The target is a bacterial nucleoside deaminase.

Target sequence: MNYENYVDLAIESAIKSAVNGNLPYGCILLSPEGQVIETGENSILTKPDLIGHAEINLIQALKNKYSSDYLKQCTIVTSDEPCSMCSSAIYWAGFNRLIYGLSKQRFYREFGRDNPDWDFEISAKDILSKGGRDTEVIGPFLEDKILEMHKAYKAGKLK

Starting minibinder sequence: MTKKEKLAAVKAGKDATDAILFEEFQEIIALMKANGGDDESQALLYQNNKAYLRSSIAFNRKAVEIRNS

Predicted structure:
């Protein structure tokens, strides 16, 4: 399995989110065979939606589409390491695996903390490790590429 | 054409593209089942996924341009 290629696909979803007028965060859900079977985009700005993270939107879109047994074989791939809310949602969705691009640590190191009162720092791996079901957490990947995406977005140049 | 008509045309183009890509996906999965998922068929699946996502971006950009015109 080529993890960087899957993270590159999640970046496409993040770009679509930005083109739609939202924040540049995206994710995809992969079937056991590796097909993109669902996507998630940020919707915080356009709906608006206080919790409209890409991962939440992807999981909500799965309502009634797939059995829990099928979802246990699926992989979610995110452009950025999920926050605490989204990591918990990923656990309850039951996915086998999380692959993520840009780590929260690297994002913070590059851009600082814009809103420390709203930051809820706990790693996706820490949250997912607390459940009784094993969830494989793999990352980071393509961090420099994803940082350039965020810089382009902040500069109004992401297309 | 009206904005509504232009947006309907963009959606129709996207739906036609998605249908072609889904047909191709079905052929790739049949190939992977026959060969155990070799490197060549995995590369075909990656390219099919990428084409789907990139075409979605292209159609979305057209729709945004129409809405903002």
């Amino acid at each position: 399995m080529n993890y960087e290629n899957y993270v590159d696909l999640a970046i496409e979803s993040a770009i679509k989110s930005a083109v739609n007028g939202n924040l540049p965060y995206g994710c995809i859900l992969l079937s056991p065979e590796g097909q993109v079977i669902e996507t998630g985009e940020n919707s915080i700005l356009t709906k608006p939606d206080l919790i409209g993270h890409a991962e939440i939107n992807l999981i909500q879109a799965l309502k009634n589409k797939y059995s829990s047994d099928y979802l246990k074989q699926c992989t979610i791939v995110t452009s950025d390491e999920p926050c605490s809310m989204c990591s918990s949602a990923i656990y309850w969705a039951g996915f086998n695996r999380l692959i993520y691009g840009l780590s929260k640590q690297r994002f913070y190191r590059e851009f600082g903390r814009d809103n420390p009162d709203w930051d809820f720092e706990i790693s996706a791996k820490d949250i997912l490790s607390k459940g009784g079901r094993d969830t494989e957490v793999i990352g980071p990947f393509l961090e420099d590429k994803i940082l350039e995406m965020h810089k382009a977005y902040k500069a109004g140049k992401l297309k | 054409m009206t904005k509504k008509e232009k947006l309907a045309a963009v959606k129709a183009g996207k739906d036609a593209t998605d249908a072609i890509l889904f047909e191709e996906f079905q052929e790739i999965i049949a190939l992977m089942k026959a060969n155990g998922g070799d490197d060549e068929s995995q590369a075909l699946l990656y390219q099919n996924n990428k084409a789907y996502l990139r075409s979605s971006i292209a159609f979305n950009r057209k729709a945004v341009e129409i809405r903002n015109s």

All structures and outcomes below are computed predictions, and none has been confirmed by experiment.

## Mutant 1

Should I prioritize p.Asn60Asp over the starting design when choosing which binders to make?

Result: Yes; predicted binding rises sharply. Asn60, on the binder's second helix, hydrogen-bonds to target Asn20. Aspartate keeps that bond, packs against target Lys16 and Asn20, and forms a salt bridge with Lys16. The new charge pairing probably outweighs any repulsion from nearby target Glu41. This becomes the best design so far, and each mutant is built on and compared with whichever design holds that place.

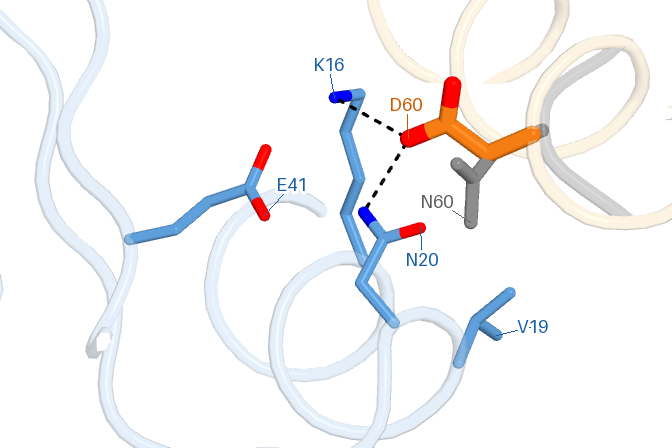
The p.Asn60Asp site, with the old side chain in gray, the new one in orange, and target Lys16, Val19, Asn20 and Glu41 in blue. Here and below, any dashes link polar atoms that lie close in one sampled model; the discussion ignores those that don't recur across predictions.

## Mutant 2

Is p.Ala43Glu tolerated without loss of predicted affinity?

Result: Yes, with predicted affinity about unchanged. Ala43, on the binder's second helix, has no consistent target contact, and glutamate only grazes target Asn5, apparently too little to matter. The mutation is not carried forward.

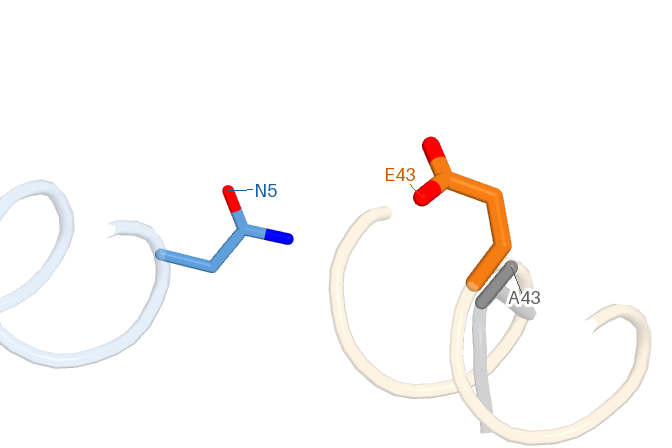
The p.Ala43Glu site beside target Asn5.

## Mutant 3

Which word fits the predicted binding of p.Leu45Asn + p.Asn49Val: stronger or weaker?

Result: Weaker, by a wide margin. On the binder's second helix, Leu45 rests against target Gly34 and Gln35, while Asn49 hydrogen-bonds to the backbone of target Gly34 and Val36. Valine's side chain cannot make those bonds, a plausible cost, but the mutant has no reliable pose in which to check. Both mutations are dropped.

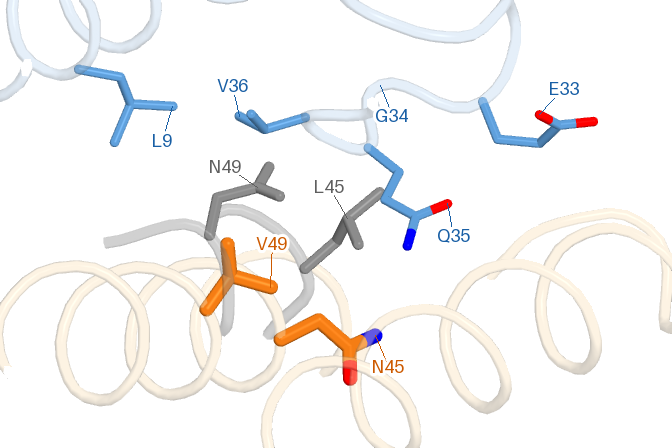
The p.Leu45Asn + p.Asn49Val mutant overlaid on the earlier pose, near target Leu9, Gly34, Gln35 and Val36.

## Mutant 4

Is p.Leu45Phe + p.Tyr46Arg expected to damage binding to the target?

Result: It is; predicted binding suffers badly. Binder Tyr46 lies against target Asn5 and Leu9 and hydrogen-bonds to Asp8. Arginine may replace that ring poorly, or phenylalanine may crowd the target loop at Gly34. The mutant's placement is uncertain, and the pair is set aside.

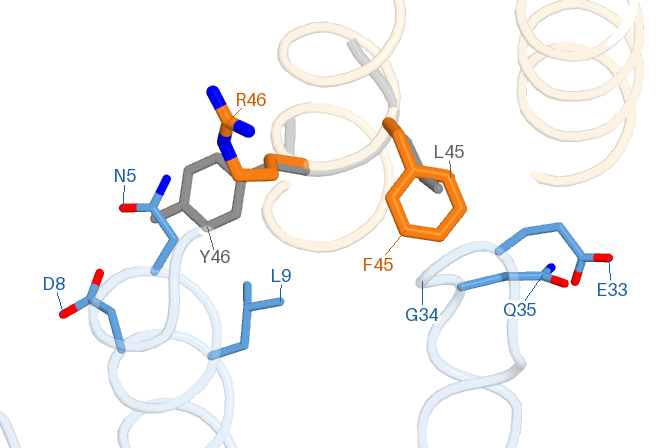
The p.Leu45Phe + p.Tyr46Arg mutant overlaid on the earlier pose, near target Asn5, Asp8, Leu9, Gly34 and Gln35.

## Mutant 5

Does p.Asp39Glu leave predicted binding unchanged?

Result: Yes, essentially. Neither acid at this position on the binder's second helix keeps contact with the target, so the extra length probably has nothing to act on. Asp39 stays.

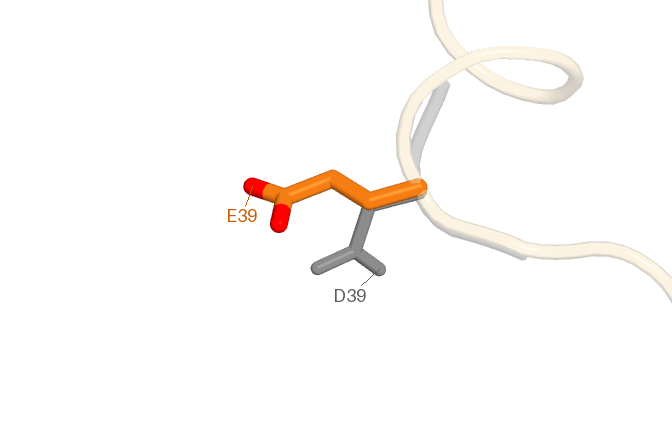
The p.Asp39Glu site, with no target residue close enough to draw.

## Mutant 6

Should I prioritize p.Tyr46Ile + p.Arg54Lys?

Result: No; predicted binding falls steeply. Isoleucine lacks the ring and hydroxyl that binder Tyr46 presents to the target. Arg54, further along the same helix, forms a salt bridge with target Glu12; lysine keeps the charge but has less reach. Losing tyrosine is the larger chemical change, though no dependable pose emerges and neither mutation can be singled out.

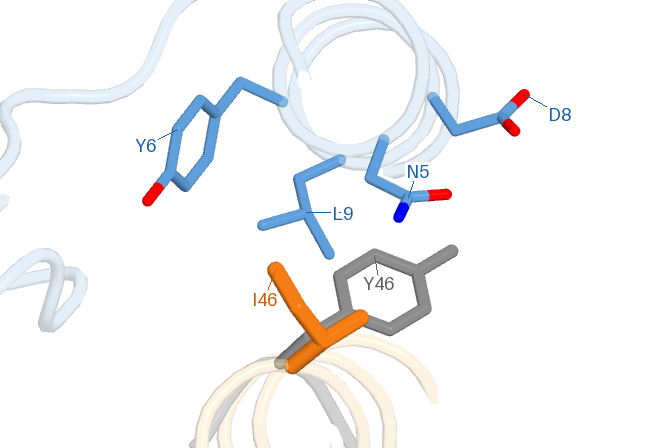
The p.Tyr46Ile site with target Asn5, Tyr6, Asp8 and Leu9.

## Mutant 7

Is p.Arg54His + p.Arg61Glu tolerated without loss of affinity?

Result: No, much predicted affinity is lost. Binder His54 hydrogen-bonds to target Glu12 where arginine made a salt bridge. Binder Arg61 packs against target Val19 and Lys159 and bonds to the latter's backbone, whereas glutamate merely brushes target Lys16. Binder Ile29 and Asn49 also lose packing with target Glu33 and Gln35, respectively. Either mutation could contribute, and both arginines stay.

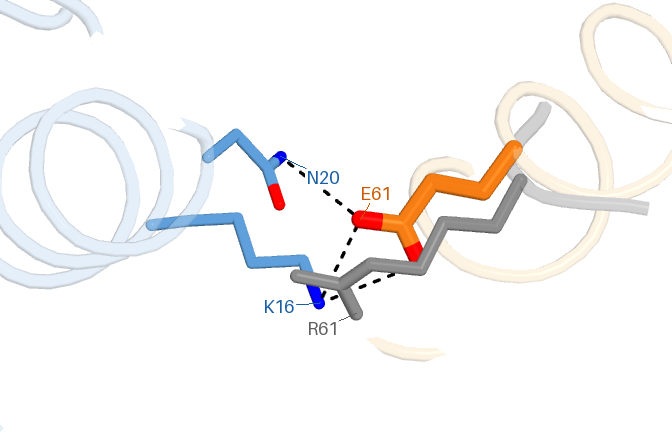
The p.Arg61Glu site near target Lys16 and Asn20, with the old binder overlaid on the new pose.

## Mutant 8

Is the predicted binding of p.Phe25Ile + p.Leu53Glu stronger or weaker?

Result: Far weaker. Phe25, on the binder's first helix, contacts target Gln35, and Leu53, on the second, sits against target Leu9 and Glu12. Glutamate would put a negative charge beside both a hydrophobic side chain and another acid. That is a plausible penalty, but the mutant cannot be placed reliably and Ile25 may contribute. Neither mutation is kept.

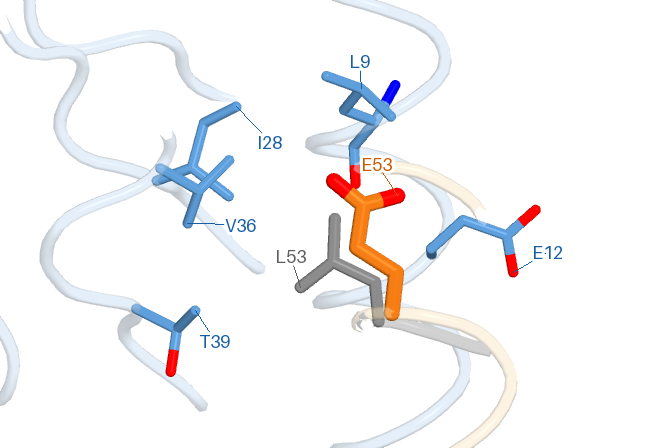
The p.Leu53Glu site overlaid on the earlier pose, near target Leu9, Glu12, Ile28 and Val36.

## Mutant 9

Does p.Phe25Ala + p.Leu45Asn damage binding to the target?

Result: It doesn't; predicted binding improves. Binder Ala25 still touches target Gln35, and Asn45 trades leucine's packing for a hydrogen bond to the backbone of target Gly34. Binder Ile29 gains contact with target Gln35, and binder Tyr52 with target Val36. Removing the bulky ring may let the helices settle against this loop, although the two effects are not separated. Both mutations enter the best design so far.

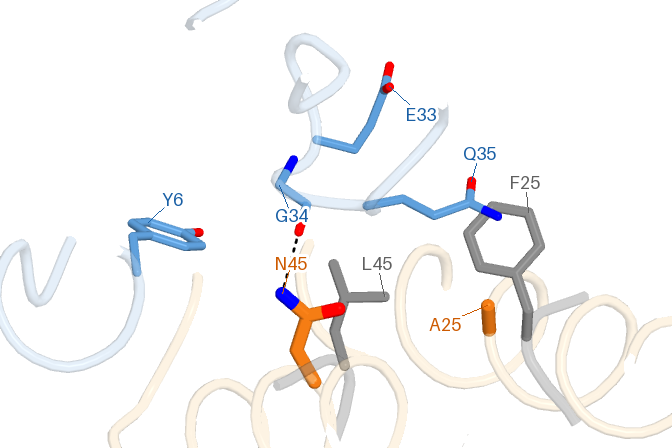
The p.Phe25Ala + p.Leu45Asn sites with target Tyr6, Glu33, Gly34 and Gln35.

## Mutant 10

Does p.Asn45Tyr + p.Tyr46Gln leave binding unchanged?

Result: No, predicted binding drops a long way. The binder gives up the asparagine that bonds to target Gly34 and the ring that covers target Asn5 and Leu9. A tyrosine one position earlier points in another direction and presumably cannot compensate, though the new contacts are uncertain. The pair is discarded.

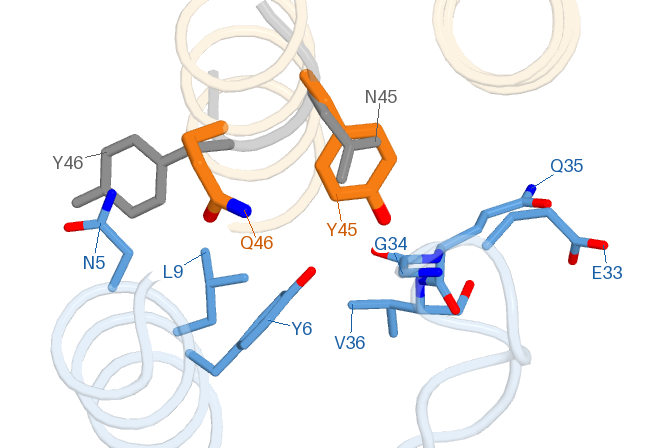
The p.Asn45Tyr + p.Tyr46Gln mutant overlaid on the earlier pose, near target Asn5, Leu9, Gly34 and Gln35.

## Mutant 11

Does p.Tyr46Asn + p.Asn49Gln deserve priority among the binders to make?

Result: No; predicted binding falls greatly. Asparagine is probably too small to replace binder Tyr46 against target Leu9. At binder position 49, glutamine keeps the amide, but its extra carbon may misalign it with the backbone of target Gly34 and Val36. Without a trustworthy pose, both explanations remain tentative.

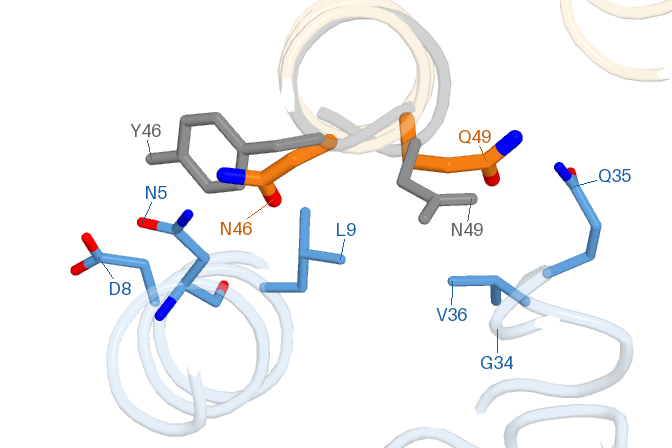
The p.Tyr46Asn + p.Asn49Gln sites with target Asn5, Asp8, Leu9, Gly34 and Val36.

## Mutant 12

Can the binder tolerate p.Asn49Asp + p.Val64Leu without losing affinity?

Result: No, the predicted loss is large. Binder Asp49 still packs against target Leu9 and Val36, but the backbone hydrogen bonds vanish, probably because aspartate lacks asparagine's donor group. Binder Ala25, Ile29 and Tyr52 also lose contacts with the target loop. Binder position 64 only skims the target with either side chain, making Asp49 the likelier cause. Both mutations are dropped.

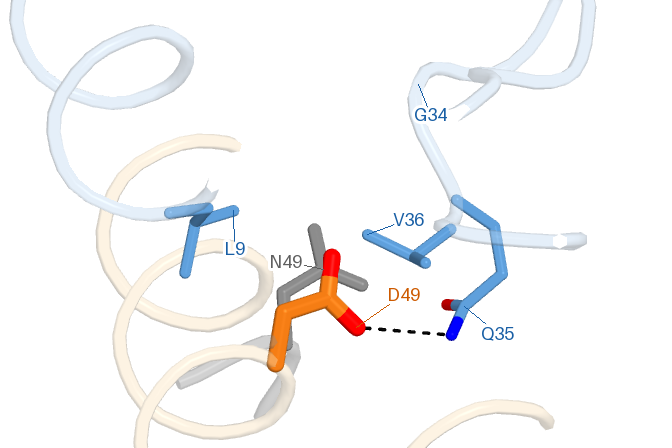
The p.Asn49Asp site with target Leu9, Gly34, Gln35 and Val36.

## Mutant 13

Which describes the predicted binding of p.Ile29Arg + p.Gln42Glu: stronger or weaker?

Result: Weaker. Arg29, on the binder's first helix, preserves isoleucine's packing against target Glu33 and Gln35 and adds a hydrogen bond to Gln35. Binder Glu42 lightly touches target Tyr6, where glutamine had no lasting contact, while binder Ala25 loses contact with target Gln35. These mixed changes do not clearly explain the decline. The pair is not kept.

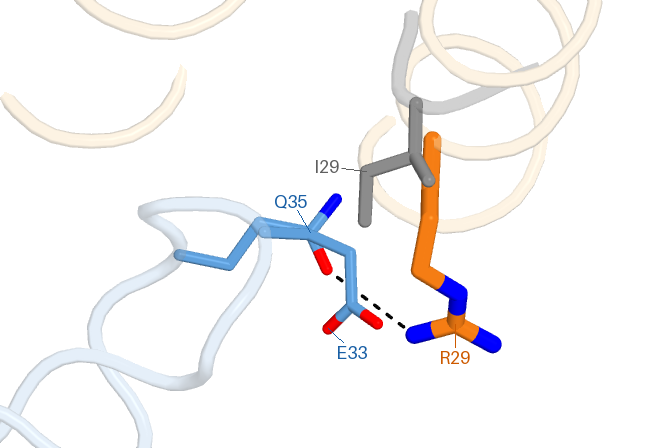
The p.Ile29Arg site with target Glu33 and Gln35.

## Mutant 14

Is p.Asp60Ile expected to harm binding?

Result: It is; predicted binding suffers severely. Isoleucine can form neither the salt bridge to target Lys16 nor the hydrogen bond to target Asn20. The mutant has no reliable pose, but this single change suggests that hydrophobic bulk cannot replace those polar interactions. Binder Asp60 stays.

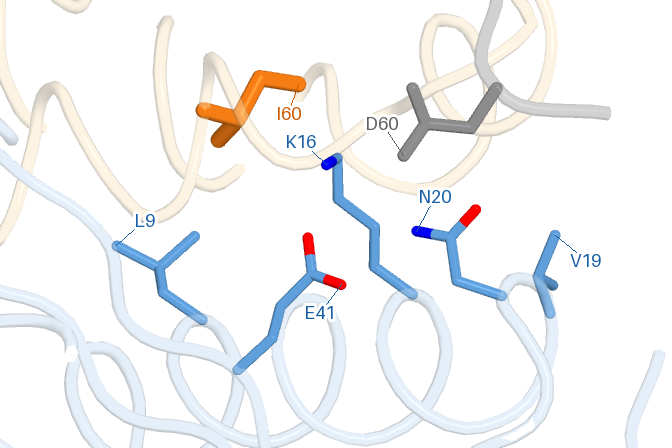
The p.Asp60Ile mutant overlaid on the earlier pose, near target Lys16, Val19, Asn20 and Glu41.

## Mutant 15

Does binding stay the same with p.Ala25Glu + p.Asn49Ile?

Result: No, predicted binding goes down sharply. Isoleucine removes the binder amide that bonds to target Gly34 and Val36, while glutamate adds size and charge beside target Gln35. The new arrangement is uncertain, but the result fits the other replacements of binder Asn49. Neither mutation is carried forward.

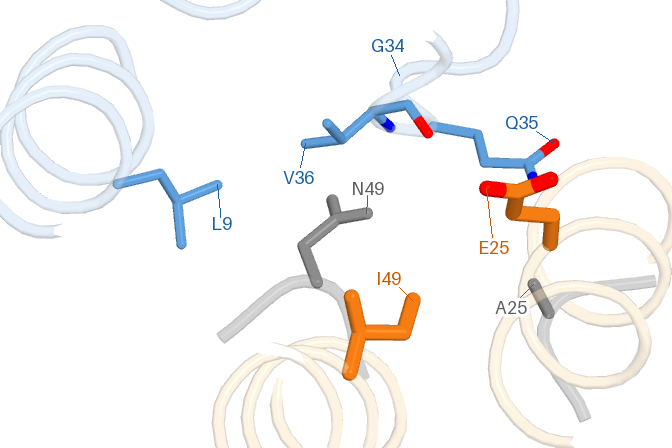
The p.Ala25Glu + p.Asn49Ile mutant overlaid on the earlier pose, near target Leu9, Gly34, Gln35 and Val36.

## Mutant 16

Should I prioritize making p.Ala43Glu + p.Asn45Leu?

Result: Yes; predicted binding rises. Binder Leu45 gives up asparagine's hydrogen bond and again packs against target Gly34 and Gln35, while Glu43 just reaches target Asn5. Since p.Ala43Glu alone makes little difference in mutant 2, leucine's packing is the likelier source of the gain, although the background differs. Both mutations join the best design so far.

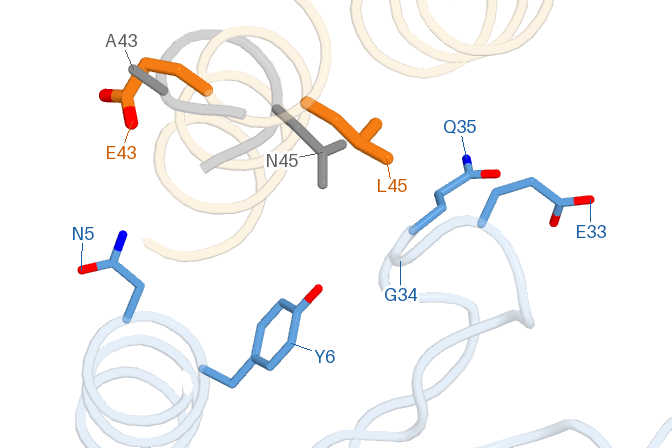
The p.Ala43Glu + p.Asn45Leu sites with target Asn5, Tyr6, Gly34 and Gln35.

## Mutant 17

Is p.Ile57Glu + p.Val64Ser tolerated without loss of affinity?

Result: No, predicted affinity is greatly reduced. Ile57, on the binder's second helix, nestles against target Glu12, Ile15 and Lys16. Glutamate retains only the Lys16 contact, perhaps because Glu12 repels it, and Ser64 loses valine's faint contacts. Binder Tyr46 also loses its bond to target Asp8, and binder Leu53 its packing with target Glu12 and Ile28, suggesting a wider disturbance. The pair is set aside.

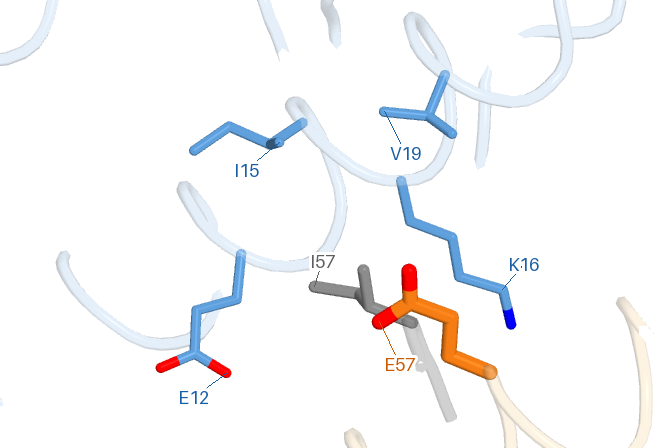
The p.Ile57Glu site with target Glu12, Ile15, Lys16 and Val19.

## Mutant 18

Is p.Asp60Asn + p.Arg61Lys predicted to make binding stronger or weaker?

Result: Weaker. Binder Asn60 keeps the hydrogen bond to target Asn20 but loses the salt bridge to Lys16. Binder Lys61 still meets target Val19 but no longer holds Lys159. Elsewhere, binder Ser56 loses contact with target Lys16, and binder Leu53 gains one with target Val36. Mutant 1 suggests that the missing charge matters; lysine's share is unknown. Neither mutation is kept.

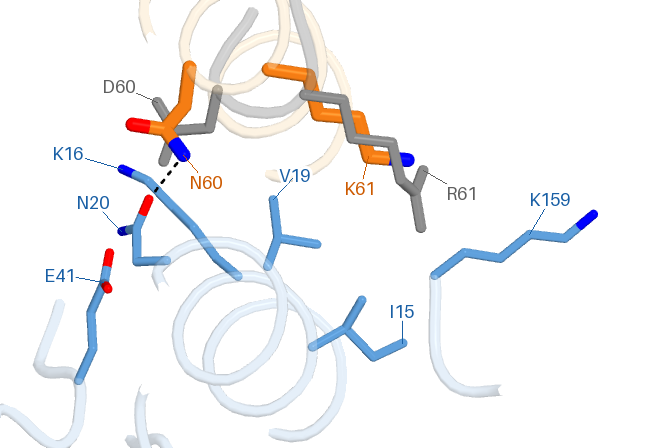
The p.Asp60Asn + p.Arg61Lys sites with target Lys16, Val19, Asn20, Glu41 and Lys159.

## The final design and the target's preferences

The best design overall is mutant 16. It differs from the start by p.Phe25Ala + p.Ala43Glu + p.Asn60Asp and is predicted to bind far better, with a confidently modelled interface.

Final sequence: MTKKEKLAAVKAGKDATDAILFEEAQEIIALMKANGGDDESQELLYQNNKAYLRSSIAFDRKAVEIRNS

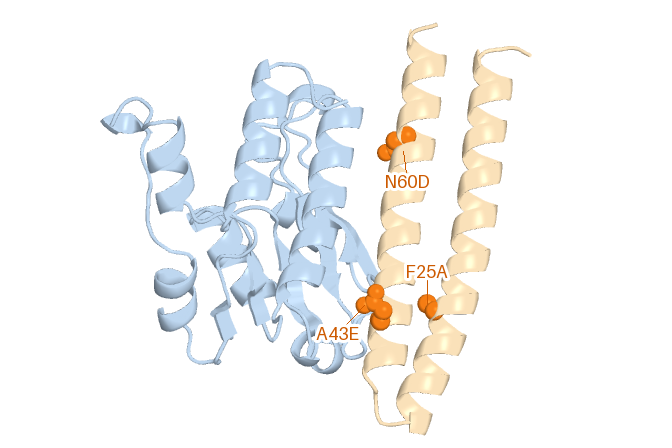
The final complex, with the target in pale blue, the binder in pale orange and the side chains that differ from the start as orange spheres.

The predictions favor an interface carried mainly by the binder's second helix. The clearest preference, supported by single mutations, is for aspartate at position 60, facing target Lys16 and Asn20.

The other preferences are inferred from paired mutations. Along the target's helix, the predictions favor an aromatic hydrogen-bonding residue in binder Tyr46, hydrophobic packing from Leu53 and Ile57, Arg54 opposite target Glu12, and Arg61 reaching target Val19 and the terminal Lys159. At the target loop from Glu33 to Val36, they favor binder Asn49 for its backbone hydrogen bonds, surrounded by nonpolar Leu45 and Ile29 and a small Ala25. Binder positions 39 and 43 appear to matter little.

The predictions argue against removing the binder's negative charge at position 60, placing acids at 53, 57 or 61, and replacing Tyr46 or Asn49, since every mutant lacking either residue fares far worse.